How does a binder grip a β-sheet whose hydrophobic side chains lie among charges of both signs? Covering the oily patches also takes water away from nearby charged groups. That is the problem posed by this site on β-hydroxyacyl-ACP dehydratase from an unclassified member of the Spirochaetota.

Target sequence: MREINIDIENLIPHRNSMKLLDEIVEIDDNHCITSATVSPDWPLVEDGYASPIILIELAAQTAGVSFGWHEQRKGKKAKAGRGWLVGIKSAEFLKDKIPLQARIVTMVEERRSDEVYAEIAGTAKLGNETIAEMVLQVFRPENE

Starting binder, a nanobody (VHH): EVQLVESGGGLVQAGGSLRLSCVASGISLENEVLAWYRQPPGNERDWVATIFDERTFYADSVKGRFTVSRDNAKNTLYLQMNSLEPEDTATYYCWDIDEKIWGQGTLVTVSS

Co-folded model of the target and the binder:
Amino acid sequence: MREINIDIENLIPHRNSMKLLDEIVEIDDNHCITSATVSPDWPLVEDGYASPIILIELAAQTAGVSFGWHEQRKGKKAKAGRGWLVGIKSAEFLKDKIPLQARIVTMVEERRSDEVYAEIAGTAKLGNETIAEMVLQVFRPENE
Amino acid sequence: EVQLVESGGGLVQAGGSLRLSCVASGISLENEVLAWYRQPPGNERDWVATIFDERTFYADSVKGRFTVSRDNAKNTLYLQMNSLEPEDTATYYCWDIDEKIWGQGTLVTVSS
């Protein structure tokens, strides 16, 4: 059984309304799938809709979960993984606005990485509809 | 009502092959994020494989031996299992990630 009941707050630093992810659905060495339901408390929510830009944050937090999980498997006891989104190589939004209560399934896959840098491919779905595809550039400090 | 029904399990000798099917009703599986899990006797459910659009992911223990695929015309998810080992003995379940529903499972027994 996957570690589906892993506490997200042990893997990423986001808290309260900035923690967008509700659940780690699936995680392994090369990919991570999460789910999140659009809440009125989220940033970038106005008039019953979230901006599609929030999907970048969902992918970034999902990548953070993946990084934190890999760090814990190396036996590190430091606080949850730290990383910064340093660039967006590409982003394509297929939906103009995201309604409240939409459950977004986000998958990230590491395409290229070294000790401090990674390119993360992200895909977000609403139901069976792809609503965004992106490639994010993440800096993962090696600091202790 | 959305239902997933697994079939194709049975008894097979080590080294053999089986193909499991998961037929959906009440929902189209097209572009759904779908997975196979298995529960060995007396143990918890373990992830086996996932299909996300055209991407497939596999647990290390089954890579190279198992293949997940989908037939949209038949609304069916498949798991082709080759080179079966006794450690593959389990009840196999399909799972729709978005709907958060399980099937009832199909038992696979691999004899030595």

Residues are numbered sequentially along each chain, not by an antibody scheme. All structures and outcomes here are computed, not measured, with the effect of each replacement inferred from how a model rates the predicted interface. Each step is compared with the parent sequence, the best design up to that point.

## Step 1: positions 32, 55 and 100

What does p.Glu32Met/p.Arg55Ala/p.Lys100Ile do to the starting binder?

Predicted binding is weaker. Ala55 in CDR2 loses arginine's salt bridge to target Glu109. Ile100 in CDR3 rests against target Arg103 but gives up lysine's bridge to target Glu23, while position 32 in CDR1 stays marginal. Binder Glu30 and Asp98 also lose polar contacts. Lost charge pairing is a plausible cause, though no single replacement can be blamed.

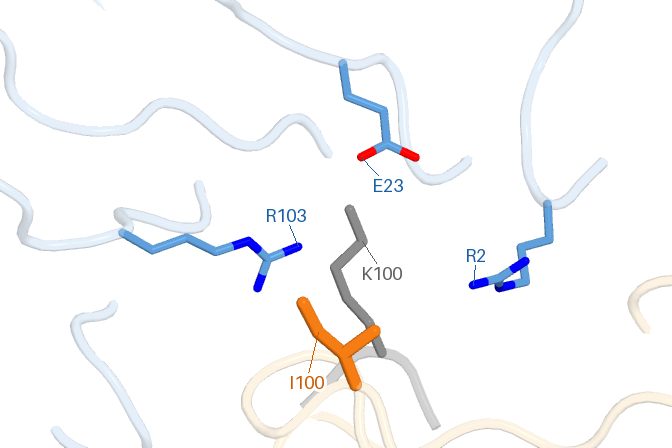
The p.Lys100Ile replacement, with the old side chain gray, the new one orange, and target Arg2, Glu23 and Arg103 blue. The close-ups each come from a single predicted structure, whose polar contacts are dashed; the text counts only contacts that most of the models share.

## Step 2: positions 31 and 57

How does the binder respond to p.Asn31Pro/p.Phe57Tyr?

Predicted binding becomes much weaker, and the model cannot place the binder reliably. In the parent sequence, the backbone of CDR1 Asn31 hydrogen-bonds to target Lys125, and CDR2 Phe57 lies against target His31, Met107 and Glu109. Proline restricts the backbone and tyrosine adds a hydroxyl, so either could disturb the fit.

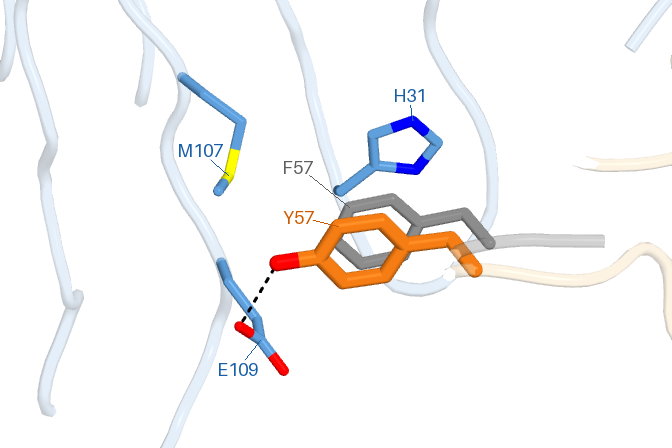
The p.Phe57Tyr replacement beside target His31, Met107 and Glu109.

## Step 3: position 33

What follows from p.Val33Ile in CDR1?

Predicted binding is essentially unchanged. Like valine, isoleucine leans on target Lys125, and it also reaches target Val105. The extra contact brings no evident benefit, so the parent sequence keeps valine.

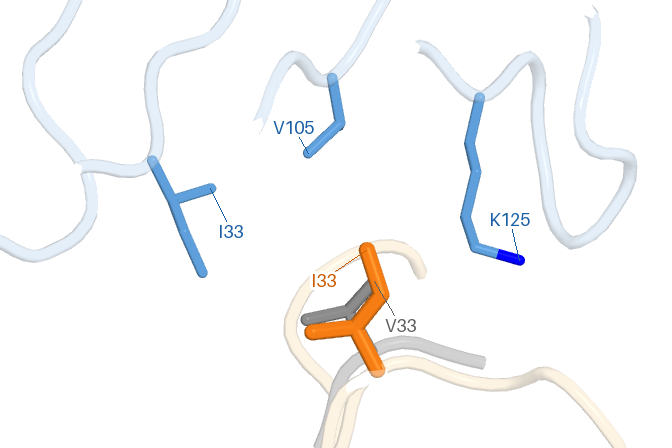
The binder's p.Val33Ile replacement with the target's Ile33, Val105 and Lys125.

## Step 4: positions 50, 57 and 98

How does p.Thr50Arg/p.Phe57Ser/p.Asp98Arg fare?

It gives far weaker predicted binding, with no dependable model of the complex. Previously, CDR2 Thr50 hydrogen-bonds to target Glu26, and CDR3 Asp98 pairs with target Arg103. Arginine may be too long for the first site and repelled at the second, while Ser57 lacks phenylalanine's broad ring. These possibilities cannot be separated here.

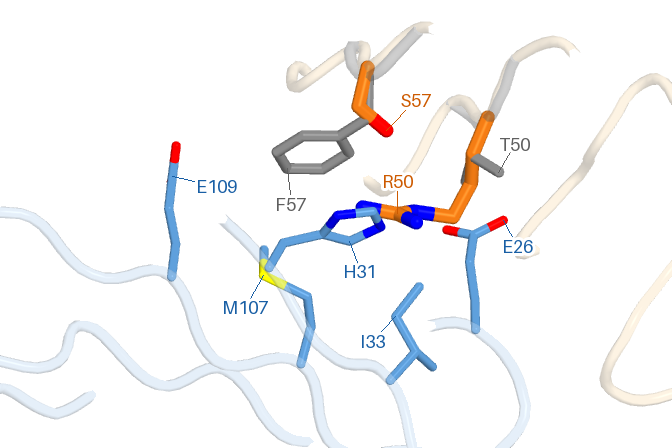
The p.Thr50Arg/p.Phe57Ser replacements laid onto the parent's pose, with target Glu26, His31, Ile33, Met107 and Glu109.

## Step 5: position 31

What is the effect of p.Asn31Gly?

Predicted binding is stronger, and Gly31 enters the parent sequence. The backbone hydrogen bond to target Lys125 survives, while asparagine's contact with target Asn128 disappears. Glycine allows backbone angles that other residues resist, so it may let CDR1 make that bond with less strain. Binder Asp98 also gains contact with target Gly127, but it does so in steps 1 and 3 without an improvement.

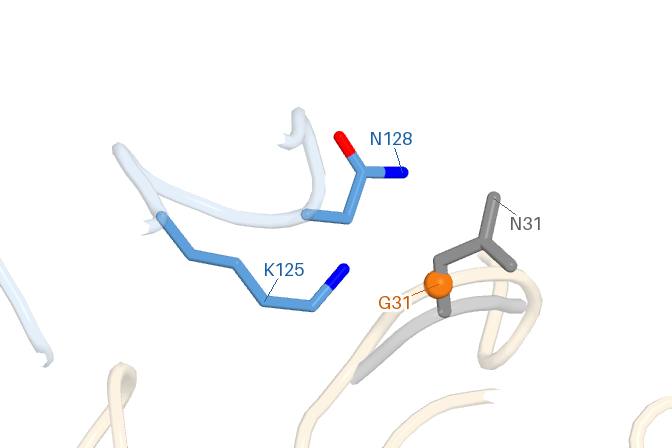
The p.Asn31Gly replacement near target Lys125 and Asn128.

## Step 6: positions 33 and 98

Which way does p.Val33Pro/p.Asp98Ile move the prediction?

The pair strengthens predicted binding and is carried forward. Pro33 keeps valine's contact with target Lys125. Ile98 gives up aspartate's salt bridge to target Arg103, retains the backbone hydrogen bond to it, and meets target Val105 as well as Gly127. Elsewhere, binder Phe52 reaches target Ile33, and binder Asp46 loses a bridge to target Arg2. Hydrophobic burial, a stiffer CDR1 or both may outweigh the lost charge pairs.

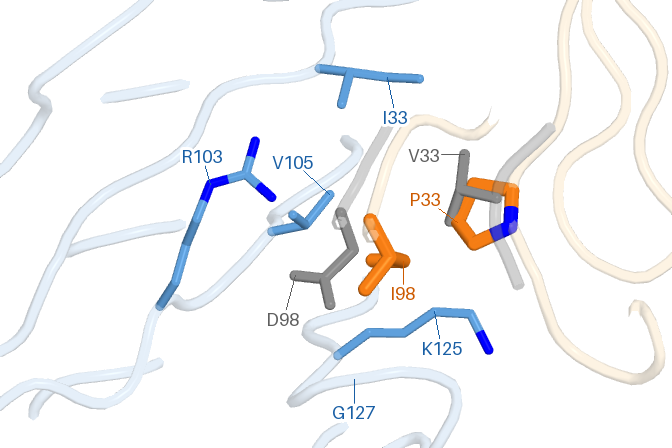
The p.Val33Pro/p.Asp98Ile replacements with target Ile33, Arg103, Val105, Lys125 and Gly127.

## Step 7: position 55

What happens with p.Arg55Leu in CDR2?

Predicted binding weakens sharply. Arginine's salt bridge to target Glu109 is gone, and leucine only grazes target Met107 and Glu109. It seems too short to exploit the methionine, and it offers the carboxylate no partner.

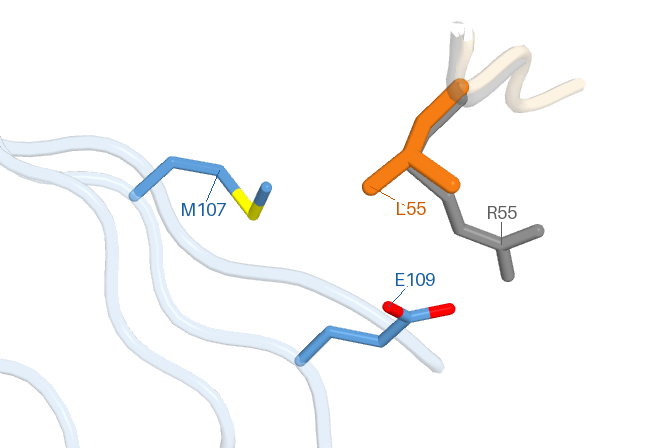
The p.Arg55Leu replacement beside target Met107 and Glu109.

## Step 8: positions 50 and 53

How do the two CDR2 serines of p.Thr50Ser/p.Asp53Ser perform?

They make predicted binding much weaker. Ser50 still hydrogen-bonds to target Glu26 but lacks threonine's close packing against it. Ser53 loses aspartate's salt bridge to target Lys125 and merely brushes the surface. Either the missing methyl group or the missing charge could matter.

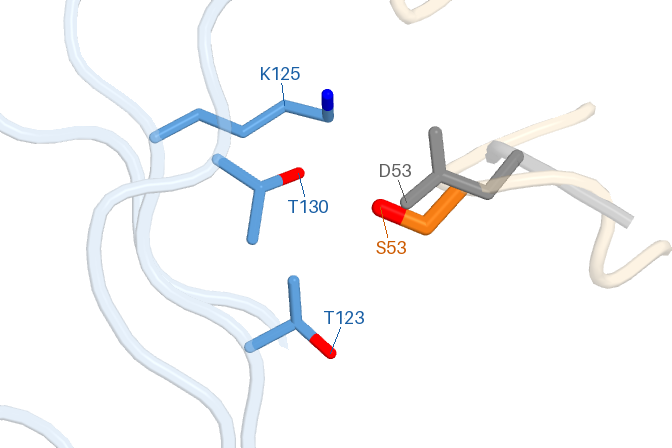
The p.Asp53Ser replacement near target Thr123, Lys125 and Thr130.

## Step 9: position 100

What does p.Lys100Arg do in CDR3?

Predicted binding stays about level, and the parent sequence keeps lysine. Both side chains bridge to target Glu23 while lying against the positive target Arg103, so attraction and repulsion probably balance much as before.

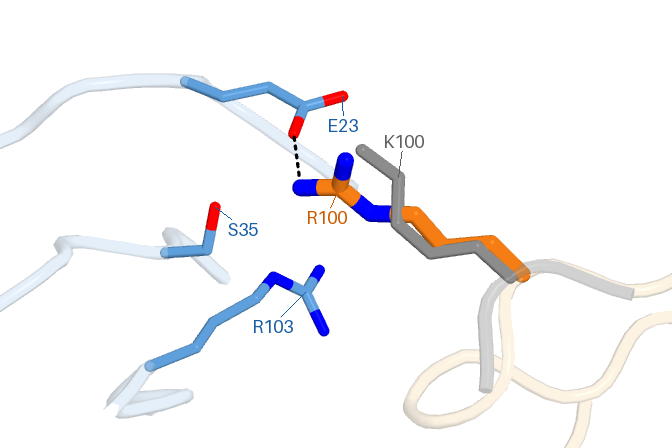
The p.Lys100Arg replacement with target Glu23, Ser35 and Arg103.

## Step 10: positions 28, 32 and 100

What comes of p.Ser28Asp/p.Glu32Asp/p.Lys100Glu?

The result is stronger predicted binding, and all three replacements join the parent sequence. Glu100 reverses lysine's relationships, bridging to target Arg103 while sitting near the like-charged target Glu23. Binder Tyr37 gains contact with target Arg2, and binder Ile97 with target Val105. In CDR1, position 28 still has no steady partner, and Asp32 touches target Asn128 less than glutamate does. The new bridge is an appealing explanation, but it is not tested alone.

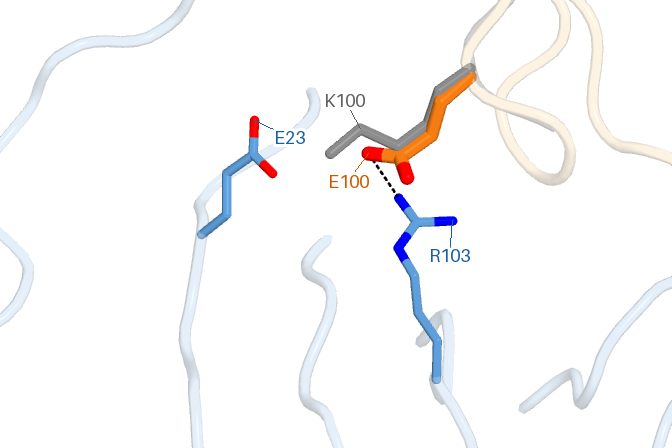
The p.Lys100Glu replacement with target Glu23 and Arg103.

## Step 11: positions 32 and 100

How does p.Asp32Leu/p.Glu100Gln compare with the parent sequence?

Its predicted binding is weaker. Leu32 settles against target Asn128, and Gln100 hydrogen-bonds to target Glu23, but the salt bridge to target Arg103 is lost. Binder Tyr37 also leaves target Arg2, and binder Ile97 shifts from target Val25 and Val105 to target Ile33. This fits a useful role for the Glu100 charge, although leucine may contribute to the decline.

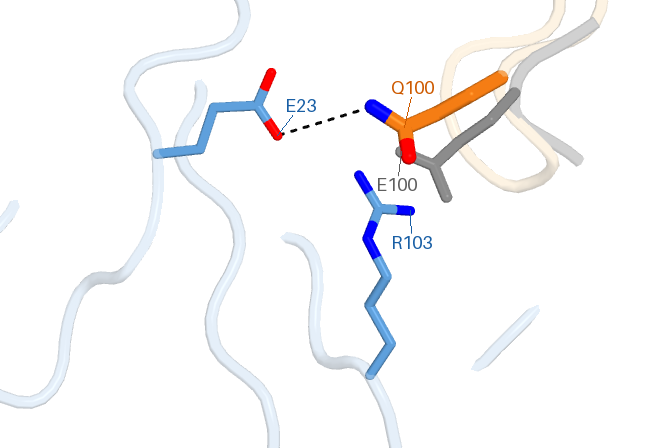
The p.Glu100Gln replacement beside target Glu23 and Arg103.

## Step 12: positions 50 and 97

What does the model make of p.Thr50Trp/p.Ile97Leu?

Binding is predicted to be far weaker, and the binder's placement becomes uncertain. In the parent sequence, Thr50 fits against target Glu26, while CDR3 Ile97 covers target Val25 and Val105 and makes a backbone hydrogen bond to target Arg103. Tryptophan may crowd the interface, and leucine's different branching may also fit poorly.

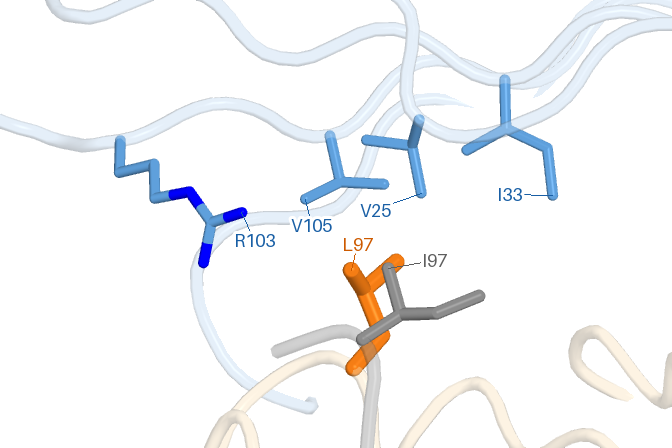
The p.Ile97Leu replacement among target Val25, Ile33, Arg103 and Val105.

## Step 13: position 57

Where does p.Phe57Lys lead?

It leads to weaker predicted binding. Lysine still lies against target His31 and Glu109, and even forms a salt bridge with the latter, but it loses the ring's contact with target Met107. Aromatic packing appears to be worth more than this bridge and a new hydrogen bond from binder Asp53 to target Thr130.

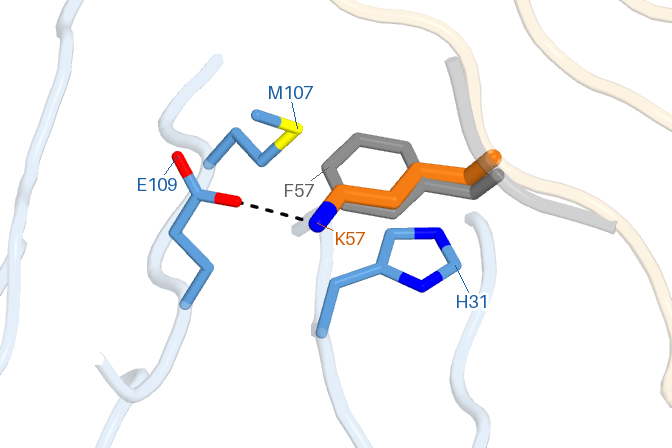
The p.Phe57Lys replacement with target His31, Met107 and Glu109.

## Step 14: positions 31 and 98

What is the outcome of p.Gly31Val/p.Ile98Asp?

Predicted binding is much weaker. Val31 contacts target Asn128 but loses the backbone hydrogen bond to target Lys125, and binder Glu30 loses its own to target Asn128. Asp98 leaves target Val105 without recovering its earlier salt bridge to target Arg103. A displaced CDR1 and reduced hydrophobic burial may both contribute.

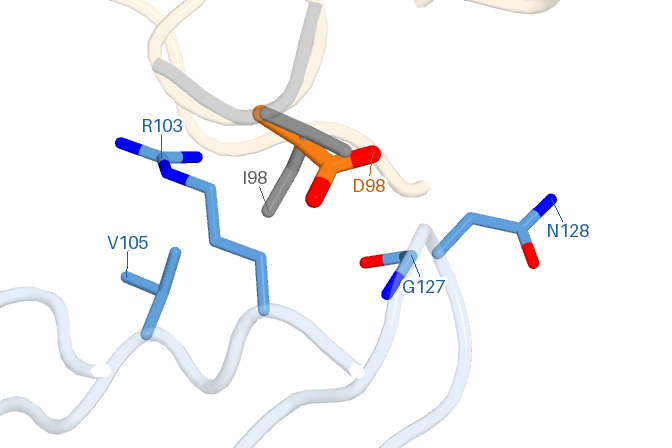
The p.Ile98Asp replacement near target Arg103, Val105, Gly127 and Asn128.

## Step 15: position 55

How does the charge reversal p.Arg55Glu play out?

It weakens predicted binding. The salt bridge to target Glu109 gives way to neighbouring negative charges. Together with the alanine and leucine variants, this suggests that the bridge matters, though the contacts do not explain why leucine costs more than glutamate.

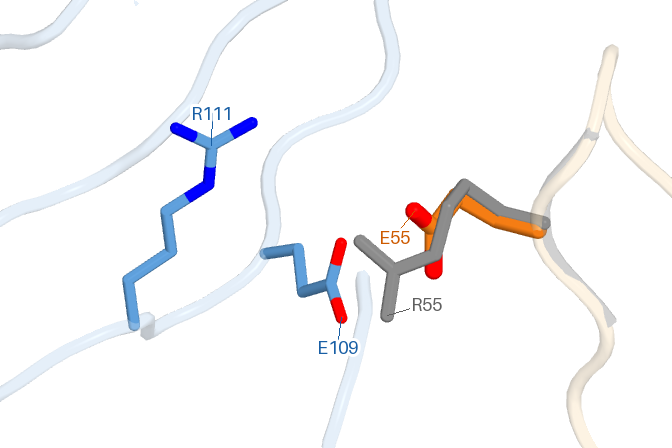
The p.Arg55Glu replacement beside target Glu109 and Arg111.

## Step 16: positions 50 and 98

What results from p.Thr50Lys/p.Ile98Glu?

Predicted binding is far weaker, and no trustworthy arrangement of the complex emerges. Lysine could in principle pair with target Glu26, but it may not fit threonine's space. Glutamate puts a charge where isoleucine covers target Val105. Either replacement could be responsible.

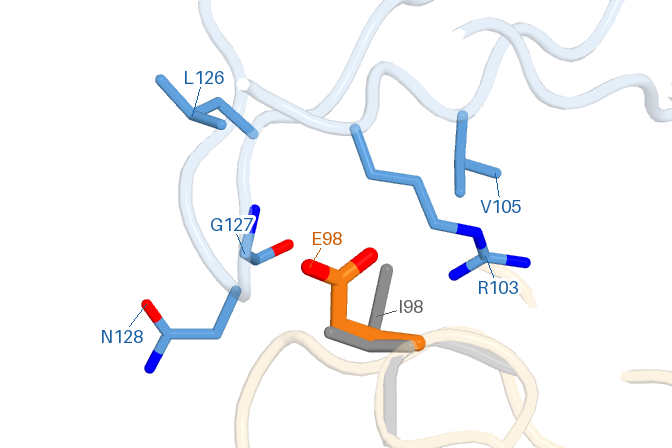
The p.Ile98Glu replacement laid onto the parent's pose, with target Arg103, Val105, Leu126, Gly127 and Asn128.

## What this target wants

The best design comes from step 10 and carries p.Ser28Asp/p.Asn31Gly/p.Glu32Asp/p.Val33Pro/p.Asp98Ile/p.Lys100Glu. Its predicted binding is far stronger than that of the starting binder, and its interface is modelled with confidence.

Final sequence: EVQLVESGGGLVQAGGSLRLSCVASGIDLEGDPLAWYRQPPGNERDWVATIFDERTFYADSVKGRFTVSRDNAKNTLYLQMNSLEPEDTATYYCWDIIEEIWGQGTLVTVSS

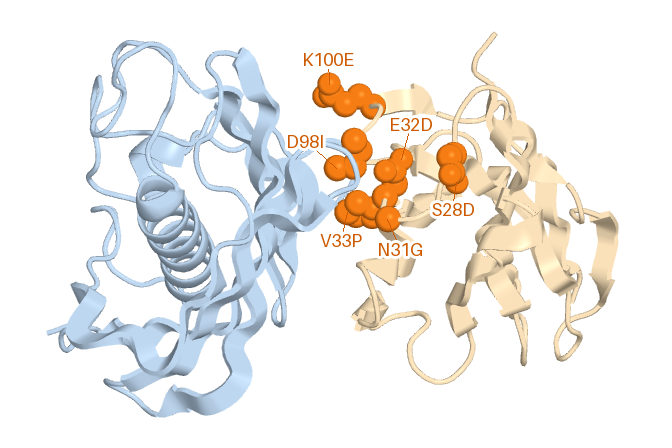
The whole final complex, with the target pale blue, the binder pale orange and side chains that differ from the start as orange spheres.

In CDR2, the predictions favor keeping the original chemistry: compact, polar Thr50 against target Glu26, acidic Asp53 at target Lys125, and basic Arg55 at target Glu109. The binder's aromatic Phe52 and Phe57 cover target Met107, while framework Trp47 meets target Glu26, Asp28 and His31, although Trp47 and Phe52 are never varied.

In CDR1, they favor glycine at 31, with its backbone bond to target Lys125, and accommodate proline at 33. In CDR3, they favor hydrophobic Ile97 and Ile98 over target Val105, both making backbone hydrogen bonds to target Arg103, and acidic Glu100 paired with that arginine. Support for Pro33 and these CDR3 choices comes from combined replacements.

The predictions argue against removing the CDR2 salt bridges or trading the ring at binder position 57 for a charge. Less directly, they disfavor bulky residues at 50, proline or valine at 31, and charged residues at 98. A nearby opposite charge is not reason enough for a replacement, because the side chain must also fit the space and preserve the packing around it.